# Reading an antibody interface with a TusA-related sulfurtransferase

Target, a TusA-related sulfurtransferase from Bacillota: MTKQEFLKKIDTDKLNIGEYIIILDKLSDAPLVLGCVYDQGVWNVYETRERGGHFIIKKIDNEDEAFDYFYKIVLSQHNRLNN

Starting antibody Fv, with VH and VL each numbered sequentially: VH: EVQLVQSGAEVKKPGSSVKVSCKASGYTFNDHNISWVRQAPGQGLEWMGVILTIYDVTNYAQKFQGRVTITADESTSTAYMELSSLRSEDTAVYYCARGDKKIPGLLDYWGQGTLVTVSS VL: NFMLTQPHSVSESPGKTVTISCTRSSGSIGSNFLQWYQQRPGSAPTTVIYEGKYRPSGVPDRFSGSIDSSSNSASLTISGLKTEDEADYYCQSYDKEEYYIVFGGGTKLTVL

Predicted complex (target, then binder):
């Protein structure tokens, strides 16, 4: 899915990710972020925890693949909280 | 309360593979990462890799890239480390260790260790 | 990508104070990413300092940690040495960019 399709899907699906927030415009070091951002020629799917800043989960060249993968990351947090 | 219980000692021949298990209890398995750390006799601690259990994502130390596979099974709360193409220098105690929720890089609970002996 | 260098061994008498150093080869040594572990023979490591200076519950206050940014090093200080402190000590750091863990080479503490 494209970035715009992802934004519409997240708005519709109302997944529970607890205190995590989604950031799509920068590589943030703020706590409890799930992010997907184009930086240095690739899409970076990343997370931050309560401390220590970001770490890269996966680098992906293609936007549709990046946001398909990122949706799975968001869904994994949702599933953790609803189990 | 929190426990990491590892599989028993193994004796292996060069060129074979070993798979060590690490069963976690006393906490929610997907809330914490699992690292594998080894220690050769008389040597220091050596980090091998980690699994982000919630995402099923691994990262390996460069030295072990291509030989190590770390997996996890949430349904049994068990992590596994498999090391292939064994050689005598792989003789070591292998530990699993839990990553702290908040403090990055802190390994807060450790398994008892599994001795793997590789002898020709 | 970086190394943590520790002295191979240190020794001191009971009741005295010892300091174990840990120097990072590249990149800044930050307290938020620095741990110290104690390992007794035949046992798994246990945490004695986290985030450069904090003690887990049950660790005596004679164990302390500090960071020196100018030398890019950390120190573990053990005062009032007891024979039970005889162990191997490891510093450990974390690389947030690639999520990997580095251990120092370890220091054997002998209490004579």
């Amino acid at each position: 899915m494209t970035k715009q399709e992802f934004l519409k899907k997240i708005d519709t699906d109302k997944l529970n990710i607890g205190e995590y927030i989604i950031i799509l415009d920068k590589l943030s070091d703020a706590p409890l972020v799930l992010g997907c951002v184009y930086d240095q020629g690739v899409w970076n799917v990343y997370e931050t925890r309560e401390r220590g800043g970001h770490f890269i989960i996966k680098k992906i060249d293609n936007e549709d693949e990046a946001f398909d993968y990122f949706y799975k990351i968001v869904l994994s947090q949702h599933n953790r909280l609803n189990n | 309360e929190v426990q990491l219980v590892q599989s028993g000692a193994e004796v292996k021949k060069p060129g074979s593979s070993v798979k060590v298990s690490c069963k976690a209890s006393g906490y929610t398995f997907n809330d914490h990462n699992i690292s594998w750390v080894r220690q050769a006799p008389g040597q220091g601690l050596e980090w091998m890799g980690v699994i982000l259990t919630i995402y099923d994502v691994t990262n390996y130390a460069q030295k072990f890239q291509g030989r190590v596979t770390i997996t996890a099974d949430e349904s049994t709360s068990t992590a596994y480390m498999e090391l292939s193409s064994l050689r005598s220098e792989d003789t070591a105690v292998y530990y699993c260790a839990r990553g702290d929720k908040k403090i990055p890089g802190l390994l807060d609970y450790w398994g008892q260790g599994t001795l793997v002996t590789v002898s020709s | 990508n970086f190394m943590l260098t520790q002295p191979h061994s240190v020794s001191e008498s009971p009741g005295k104070t010892v300091t174990i150093s840990c120097t990072r080869s590249s990149g800044s040594i930050g307290s938020n990413f620095l741990q110290w572990y104690q390992q007794r023979p035949g046992s798994a490591p246990t945490t004695v300092i986290y985030e450069g200076k904090y003690r887990p519950s049950g660790v005596p206050d004679r164990f302390s940690g500090s960071i020196d940014s100018s030398s890019n090093s950390a120190s573990l200080t053990i005062s009032g040495l007891k024979t039970e402190d005889e162990a191997d000590y490891y510093c450990q750091s974390y690389d947030k960019e690639e999520y990997y863990i580095v251990f120092g080479g370890g220091t054997k503490l002998t209490v004579l």

All structures and outcomes here are computed predictions, and none is an experimental measurement.

## VH Ile54Asp

Q: The starting Fv is the first working design. What happens when its CDR-H2 takes the mutation Ile54Asp?

A: Predicted binding is far weaker. VH Ile54 rests against Ser76, Gln77 and Arg80 on a target helix, whereas the variant cannot be placed reliably on the target. Aspartate might seem a partner for Arg80, but it probably gives up nonpolar contact and puts a charge where water is partly excluded.

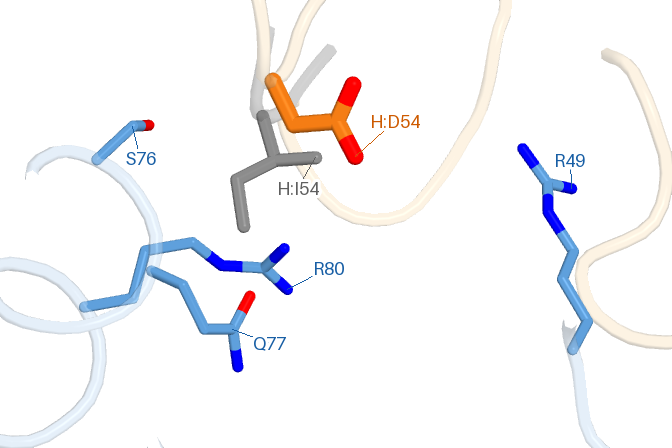
VH Ile54Asp, with the old side chain gray, the new one orange, and target Arg49, Ser76, Gln77 and Arg80 blue. Dashes in these pictures mark polar contacts in a single prediction; the text counts only contacts that most of the models share.

## VL Glu97Tyr

Q: How does the design respond to Glu97Tyr, which trades an acid for an aromatic ring in CDR-L3?

A: It ranks far lower. VL Glu97 only grazes target His54 and Ile56, yet with tyrosine no dependable binding arrangement emerges. Lost charge or added bulk could be responsible, but those faint contacts do not explain so large a drop.

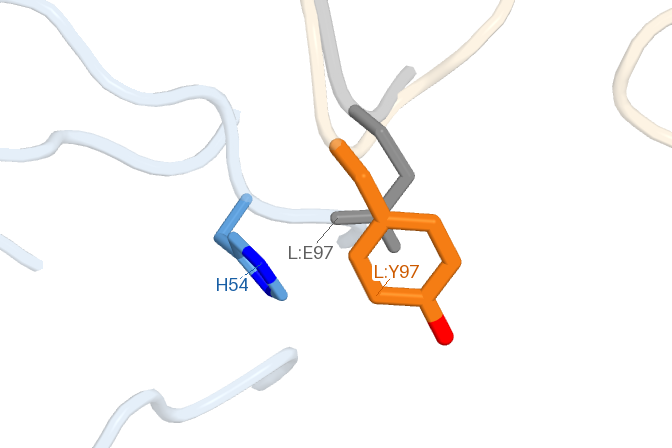
VL Glu97Tyr beside target His54.

## VH Leu52Asn and Ile54Thr

Q: What if Leu52Asn and Ile54Thr together make CDR-H2 more polar?

A: Predicted binding is much weaker. In the working design, VH Leu52 lies against target Phe55, and VH Ile54 against the helix. The variant's position on the target is uncertain, so its contacts cannot be read. Loss of hydrophobic surface is a plausible cause, though this pair does not separate the mutations.

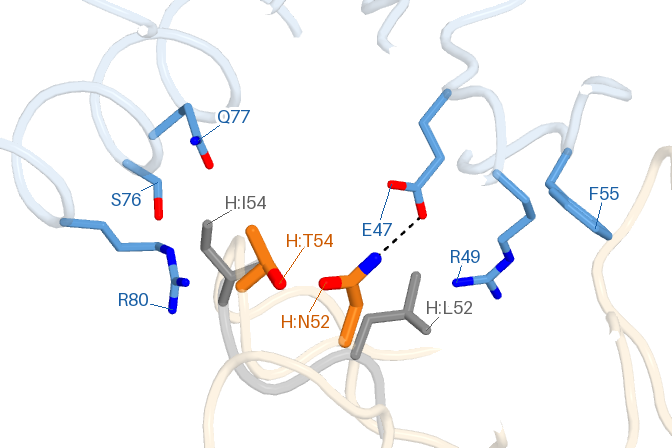
VH Leu52Asn and Ile54Thr with target Phe55, Ser76, Gln77 and Arg80.

## VL Leu34Val and Lys96Ser

Q: Where does a variant with Leu34Val in CDR-L1 and Lys96Ser in CDR-L3 rank?

A: About level, so the working design stays. VL position 34 makes no lasting target contact with either residue. VL Lys96 forms a salt bridge with target Asp29, while serine instead meets target Phe55 and forms a main-chain hydrogen bond with Ile56.

Elsewhere, VH Leu52 gains contact with target Ile57, VH Lys102 replaces VH Pro104 against target Arg51, and VL Phe33 leaves target Gly52. Gains and losses appear to cancel.

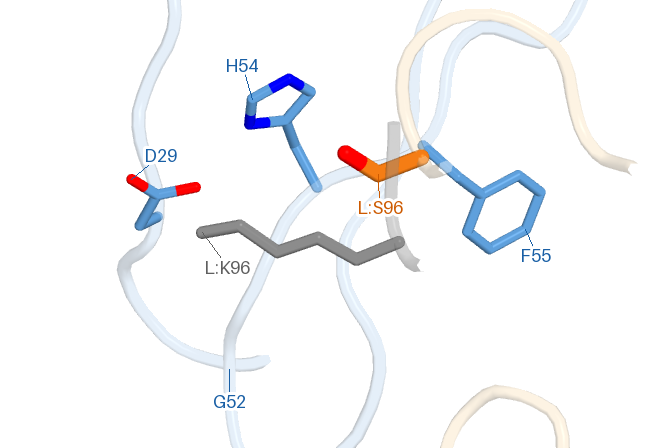
VL Lys96Ser with target Asp29, Gly52, His54 and Phe55.

## VH Asp31Thr

Q: What does Asp31Thr, which removes a charge from CDR-H1, do?

A: It weakens predicted binding. VH Asp31 forms a salt bridge with target Arg80, and threonine finds no stable partner. VH Pro104 also loses contact with target Arg51. A new salt bridge between VL Glu98 and target Lys59 apparently does not make up the difference.

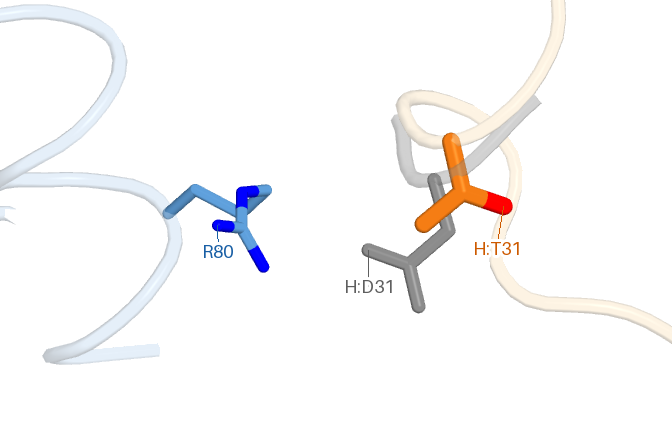
VH Asp31Thr near target Arg80.

## VH Pro104Val

Q: How does Pro104Val in CDR-H3 compare with the working design?

A: It ranks far higher and becomes the working design. VH Pro104 simply leans on Arg51 in a target loop. Valine fits against target Arg49, Gly52 and Phe55, and its backbone hydrogen-bonds to that of Arg51. Proline has no amide hydrogen and restricts backbone shape, so replacing it plausibly lets the two loops pair.

Nearby residues join in. VH Lys101 gains a backbone hydrogen bond to target Arg49, VH Lys102 pairs its backbone with that of target Arg51, and VL Glu51 settles against the same arginine, already its salt-bridge partner.

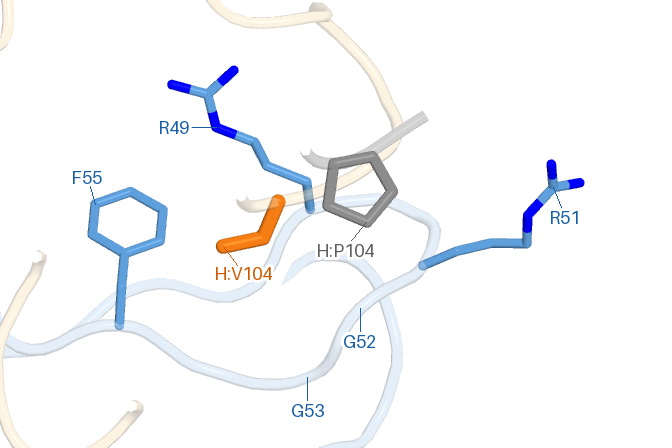
VH Pro104Val with target Arg49, Arg51, Gly52, Gly53 and Phe55.

## VH Asn33Asp

Q: With VH Val104 in place, what follows from Asn33Asp in CDR-H1?

A: Predicted binding is stronger, and the mutation is carried forward. VH Asn33 hardly reaches target Arg49, but aspartate, nearly the same shape and negatively charged, forms a salt bridge with it. That pairing is the likeliest source of the gain.

VH Lys101 gives up its backbone bond to this arginine. Meanwhile, VL Lys96 gains a main-chain hydrogen bond with target Ile56, and VL Glu97 a salt bridge with target Lys59.

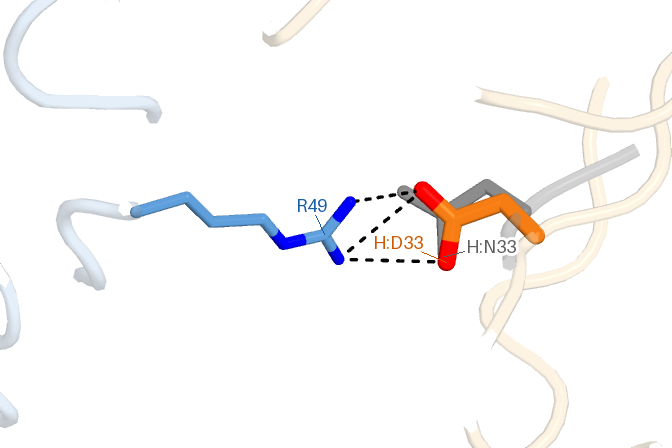
VH Asn33Asp beside target Arg49.

## VH Tyr55Asn

Q: Tyr55Asn puts a small amide in place of a CDR-H2 ring. What is the result?

A: The variant ranks far lower. VH Tyr55 spans target strand residues Glu47 and Ile57 and helix residues Ile73, Ser76 and Gln77, hydrogen-bonding to Glu47 and Gln77. Asparagine touches only Ile73 and seems too short to bridge the site.

The losses spread: VH Ile54 leaves target Gln77, VH Val104 loses its backbone bond with target Arg51, and VL Glu97 parts from target Lys59.

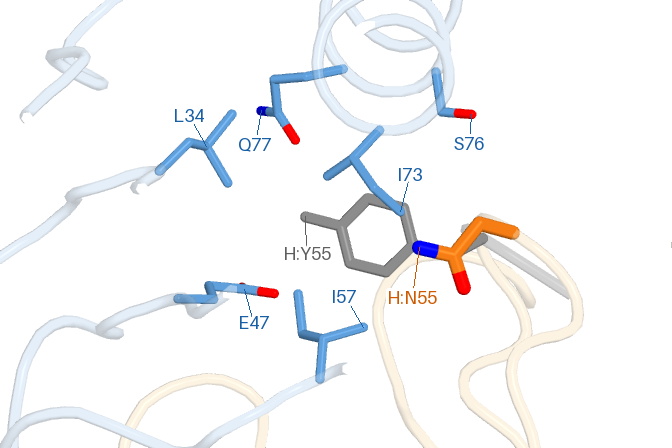
VH Tyr55Asn among target Glu47, Ile57, Ile73, Ser76 and Gln77.

## VH Val57Ile and VL Phe33Tyr

Q: What comes of two conservative mutations, Val57Ile in CDR-H2 and Phe33Tyr in CDR-L1?

A: Predicted binding is essentially unchanged, and neither is kept. VH Val57 contacts target Ile57, whereas the longer isoleucine meets target Tyr69, and VH Tyr55 also loses touch with target Ile57. At VL position 33, either ring covers target Gly52. The variant seems to exchange contacts without improving the fit.

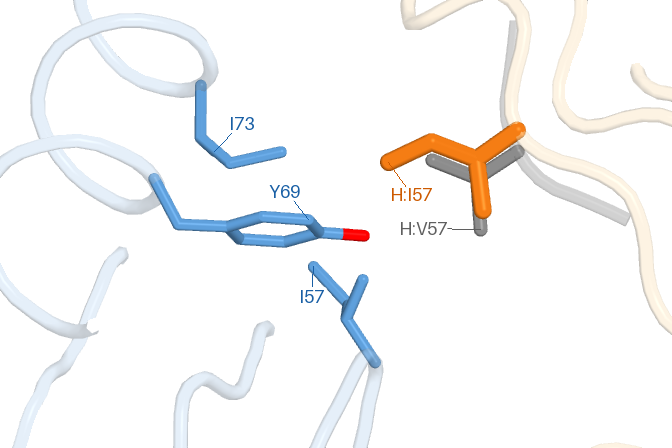
VH Val57Ile with target Ile57, Tyr69 and Ile73.

## VL Leu34Val and Lys96Ser, with VH Asp33 and Val104

Q: How do VL Leu34Val and Lys96Ser fare now that the working design carries VH Asp33 and Val104?

A: The pair ranks higher and joins the working design. Here VL Lys96 has a salt bridge to target Asp29, contact with His54 and a main-chain bond with Ile56. Serine gives up the bridge, keeps the rest and adds a hydrogen bond to the backbone of target His54. VH Val104 picks up contact with target Gly52, and VL Phe33 with target Arg51.

VL position 34 still has no regular target partner but could act indirectly, so neither mutation earns sole credit. Since the same pair is neutral in the starting Fv, its value probably depends on how VH seats the target loop.

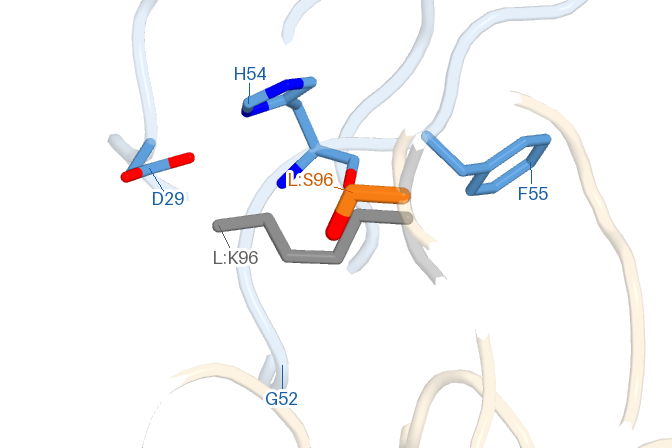
VL Lys96Ser near target Asp29, Gly52, His54 and Phe55.

## VH Tyr55Ile

Q: What happens with Tyr55Ile, which offers a branched hydrophobic side chain in CDR-H2?

A: Predicted binding is far weaker. Like asparagine, isoleucine retains only target Ile73 from tyrosine's broad footprint and loses the hydrogen bonds to Glu47 and Gln77. VH Leu52 also slips off target Ile57, and VH Ile54 off target Ser76. Hydrophobicity alone appears unable to replace the ring's reach.

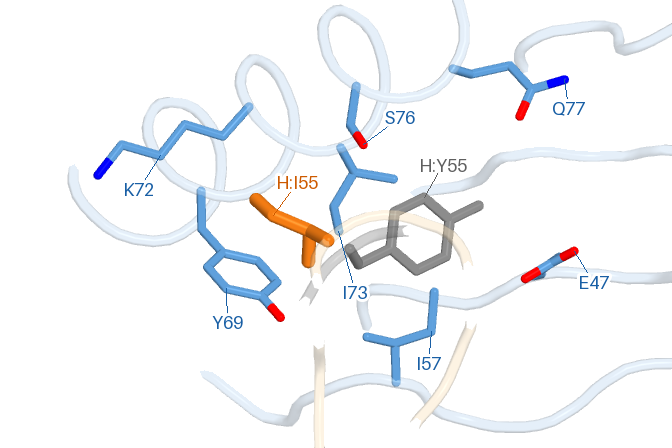
VH Tyr55Ile with target Glu47, Ile57, Ile73, Ser76 and Gln77.

## VH Tyr55Phe and Lys101Phe

Q: Where do Tyr55Phe in CDR-H2 and Lys101Phe in CDR-H3 leave the design?

A: It ranks lower. Phenylalanine at VH position 55 preserves contact with target Glu47, Ile57, Ile73 and Ser76, but lacks the hydroxyl that bonds to Glu47 and Gln77. VH Lys101 sits near the like charge of target Arg80, and its replacement removes that pairing while only brushing target Arg49.

VH Val57 gains contact with target Ile57, and VH Asp100 a backbone hydrogen bond to target Arg49. The missing hydroxyl is a reasonable suspect for the decline, but neither mutation is tested alone.

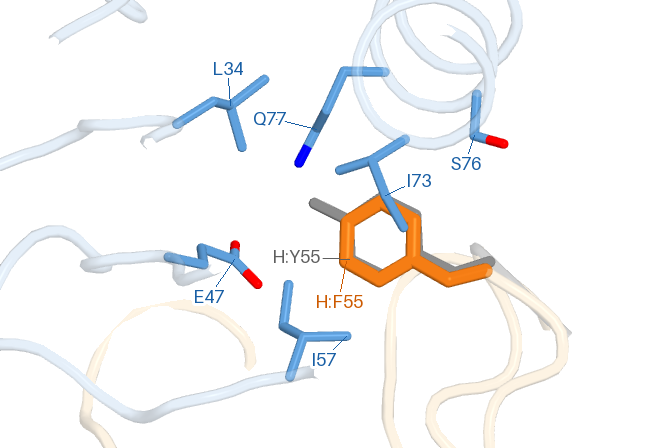
VH Tyr55Phe among target Glu47, Ile57, Ile73, Ser76 and Gln77.

## VL Glu98Tyr

Q: What is the effect of Glu98Tyr in CDR-L3?

A: The rank hardly moves, and glutamate stays. VL Glu98 just skims target Ile56, and tyrosine makes no persistent contact. This position seems peripheral, although the same substitution next door at VL Glu97 is very costly in the starting Fv.

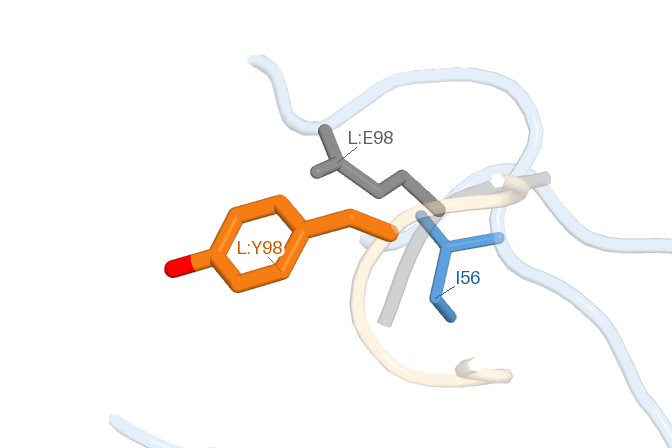
VL Glu98Tyr near target Ile56.

## VH Ile54Thr and VL Tyr99Phe

Q: How does Ile54Thr in CDR-H2 perform alongside Tyr99Phe in CDR-L3?

A: Predicted binding stays about the same, and the pair is not adopted. Threonine, branched like isoleucine, keeps contact with target Gln77 and Arg80 but loses Ser76. Either ring at VL position 99 lies against target Phe55, suggesting that this hydroxyl is dispensable.

Tolerance of threonine here casts suspicion on VH Leu52Asn in the earlier pair, although the surrounding sequence differs.

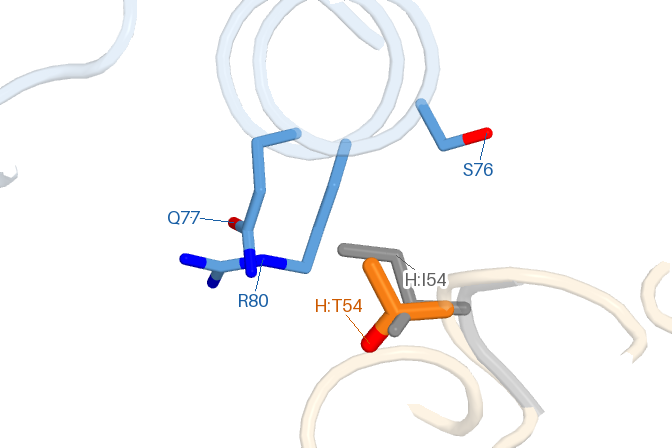
VH Ile54Thr with target Ser76, Gln77 and Arg80.

## VH Ile54Arg and Tyr55Asn

Q: What if the adjacent CDR-H2 mutations Ile54Arg and Tyr55Asn are combined?

A: Predicted binding is weaker. Asparagine again reaches only target Ile73. Arginine keeps isoleucine's contact with target Arg80 and takes over tyrosine's polar partners, forming a salt bridge with Glu47 and a hydrogen bond with Gln77. It also brings positive charge close to target Arg49 and Arg80. Nearby, VH Val57 replaces VH Leu52 against target Ile57.

The drop is smaller than for Tyr55Asn alone, which may reflect partial compensation, though the working design has changed in between.

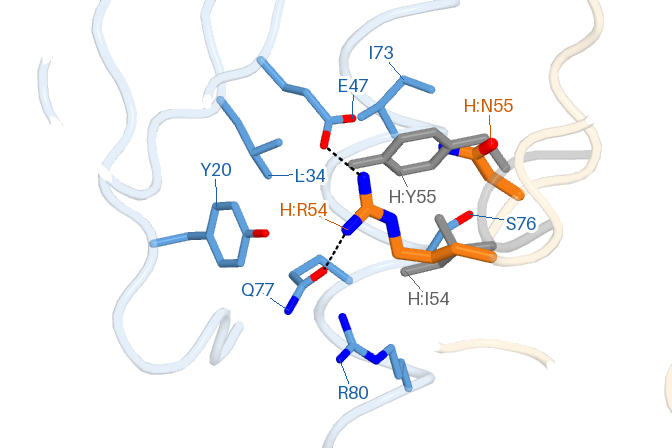
VH Ile54Arg and Tyr55Asn with target Glu47, Ile73, Ser76, Gln77 and Arg80.

## VH Asp31Ser

Q: Where does Asp31Ser in CDR-H1 rank?

A: Roughly level with the working design, which keeps aspartate. Like threonine earlier, serine loses the salt bridge to target Arg80 and forms nothing lasting in its place. The bridge may matter less now that other contacts have formed, or serine may fit where branched threonine does not.

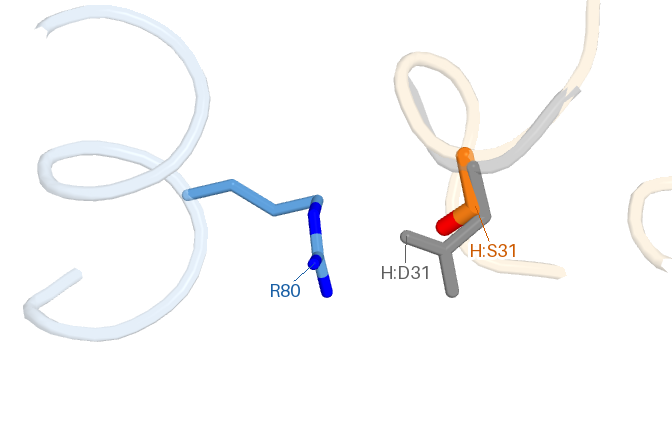
VH Asp31Ser near target Arg80.

## VH Ile34Met

Q: What does Ile34Met, a hydrophobic exchange in CDR-H1, do?

A: It leaves predicted binding about the same, and isoleucine is retained. Neither side chain engages the target consistently. This position usually faces into the VH domain, where either residue can probably fit.

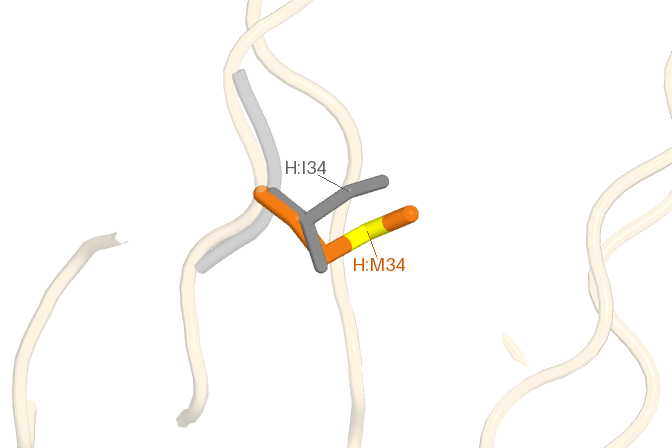
VH Ile34Met, with no target residue close enough to be drawn.

## The final design

The best design of the series carries VH Asn33Asp and Pro104Val with VL Leu34Val and Lys96Ser. It ranks far higher than the starting Fv, and its interface is predicted with confidence.

Final sequence: VH: EVQLVQSGAEVKKPGSSVKVSCKASGYTFNDHDISWVRQAPGQGLEWMGVILTIYDVTNYAQKFQGRVTITADESTSTAYMELSSLRSEDTAVYYCARGDKKIVGLLDYWGQGTLVTVSS VL: NFMLTQPHSVSESPGKTVTISCTRSSGSIGSNFVQWYQQRPGSAPTTVIYEGKYRPSGVPDRFSGSIDSSSNSASLTISGLKTEDEADYYCQSYDSEEYYIVFGGGTKLTVL

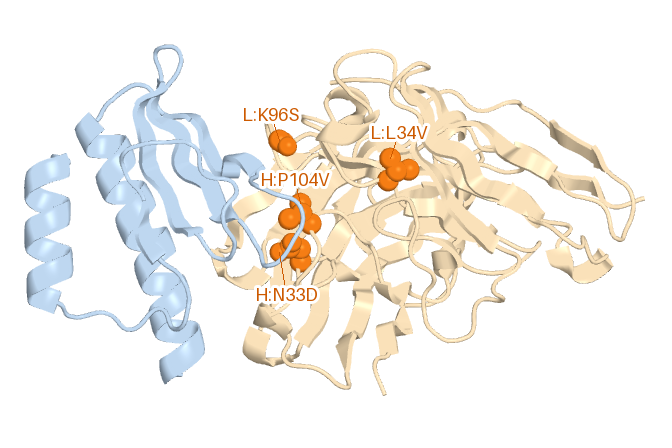
The whole final complex, with the target pale blue, the binder pale orange and the side chains that differ from the start as orange spheres.

## What this target wants from a binder

Between the target's strands and helix, the predictions favor tyrosine at VH position 55, with a ring that reaches target Ile57 and Ile73 and a hydroxyl for Glu47 and Gln77. Beside it, they favor an uncharged, branched residue at VH position 54 and probably a hydrophobic one at VH position 52.

Along the target loop from Arg49 to His54, they favor backbone pairing and compact side chains: valine at VH position 104 and, in that setting, VL Ser96 together with VL Val34. Aromatic rings at VL positions 33 and 99 cover target Gly52 and Phe55, with or without a hydroxyl.

Acidic residues suit the target's positive charges. VH Asp33 pairs with target Arg49, VL Glu51 with target Arg51, and VL Glu97 with target Lys59, while the bridge from VH Asp31 to target Arg80 appears dispensable in the final design.

The predictions disfavor proline at VH position 104, aspartate at VH position 54, tyrosine at VL position 97, making VH positions 52 and 54 polar together, and removing the ring at VH position 55.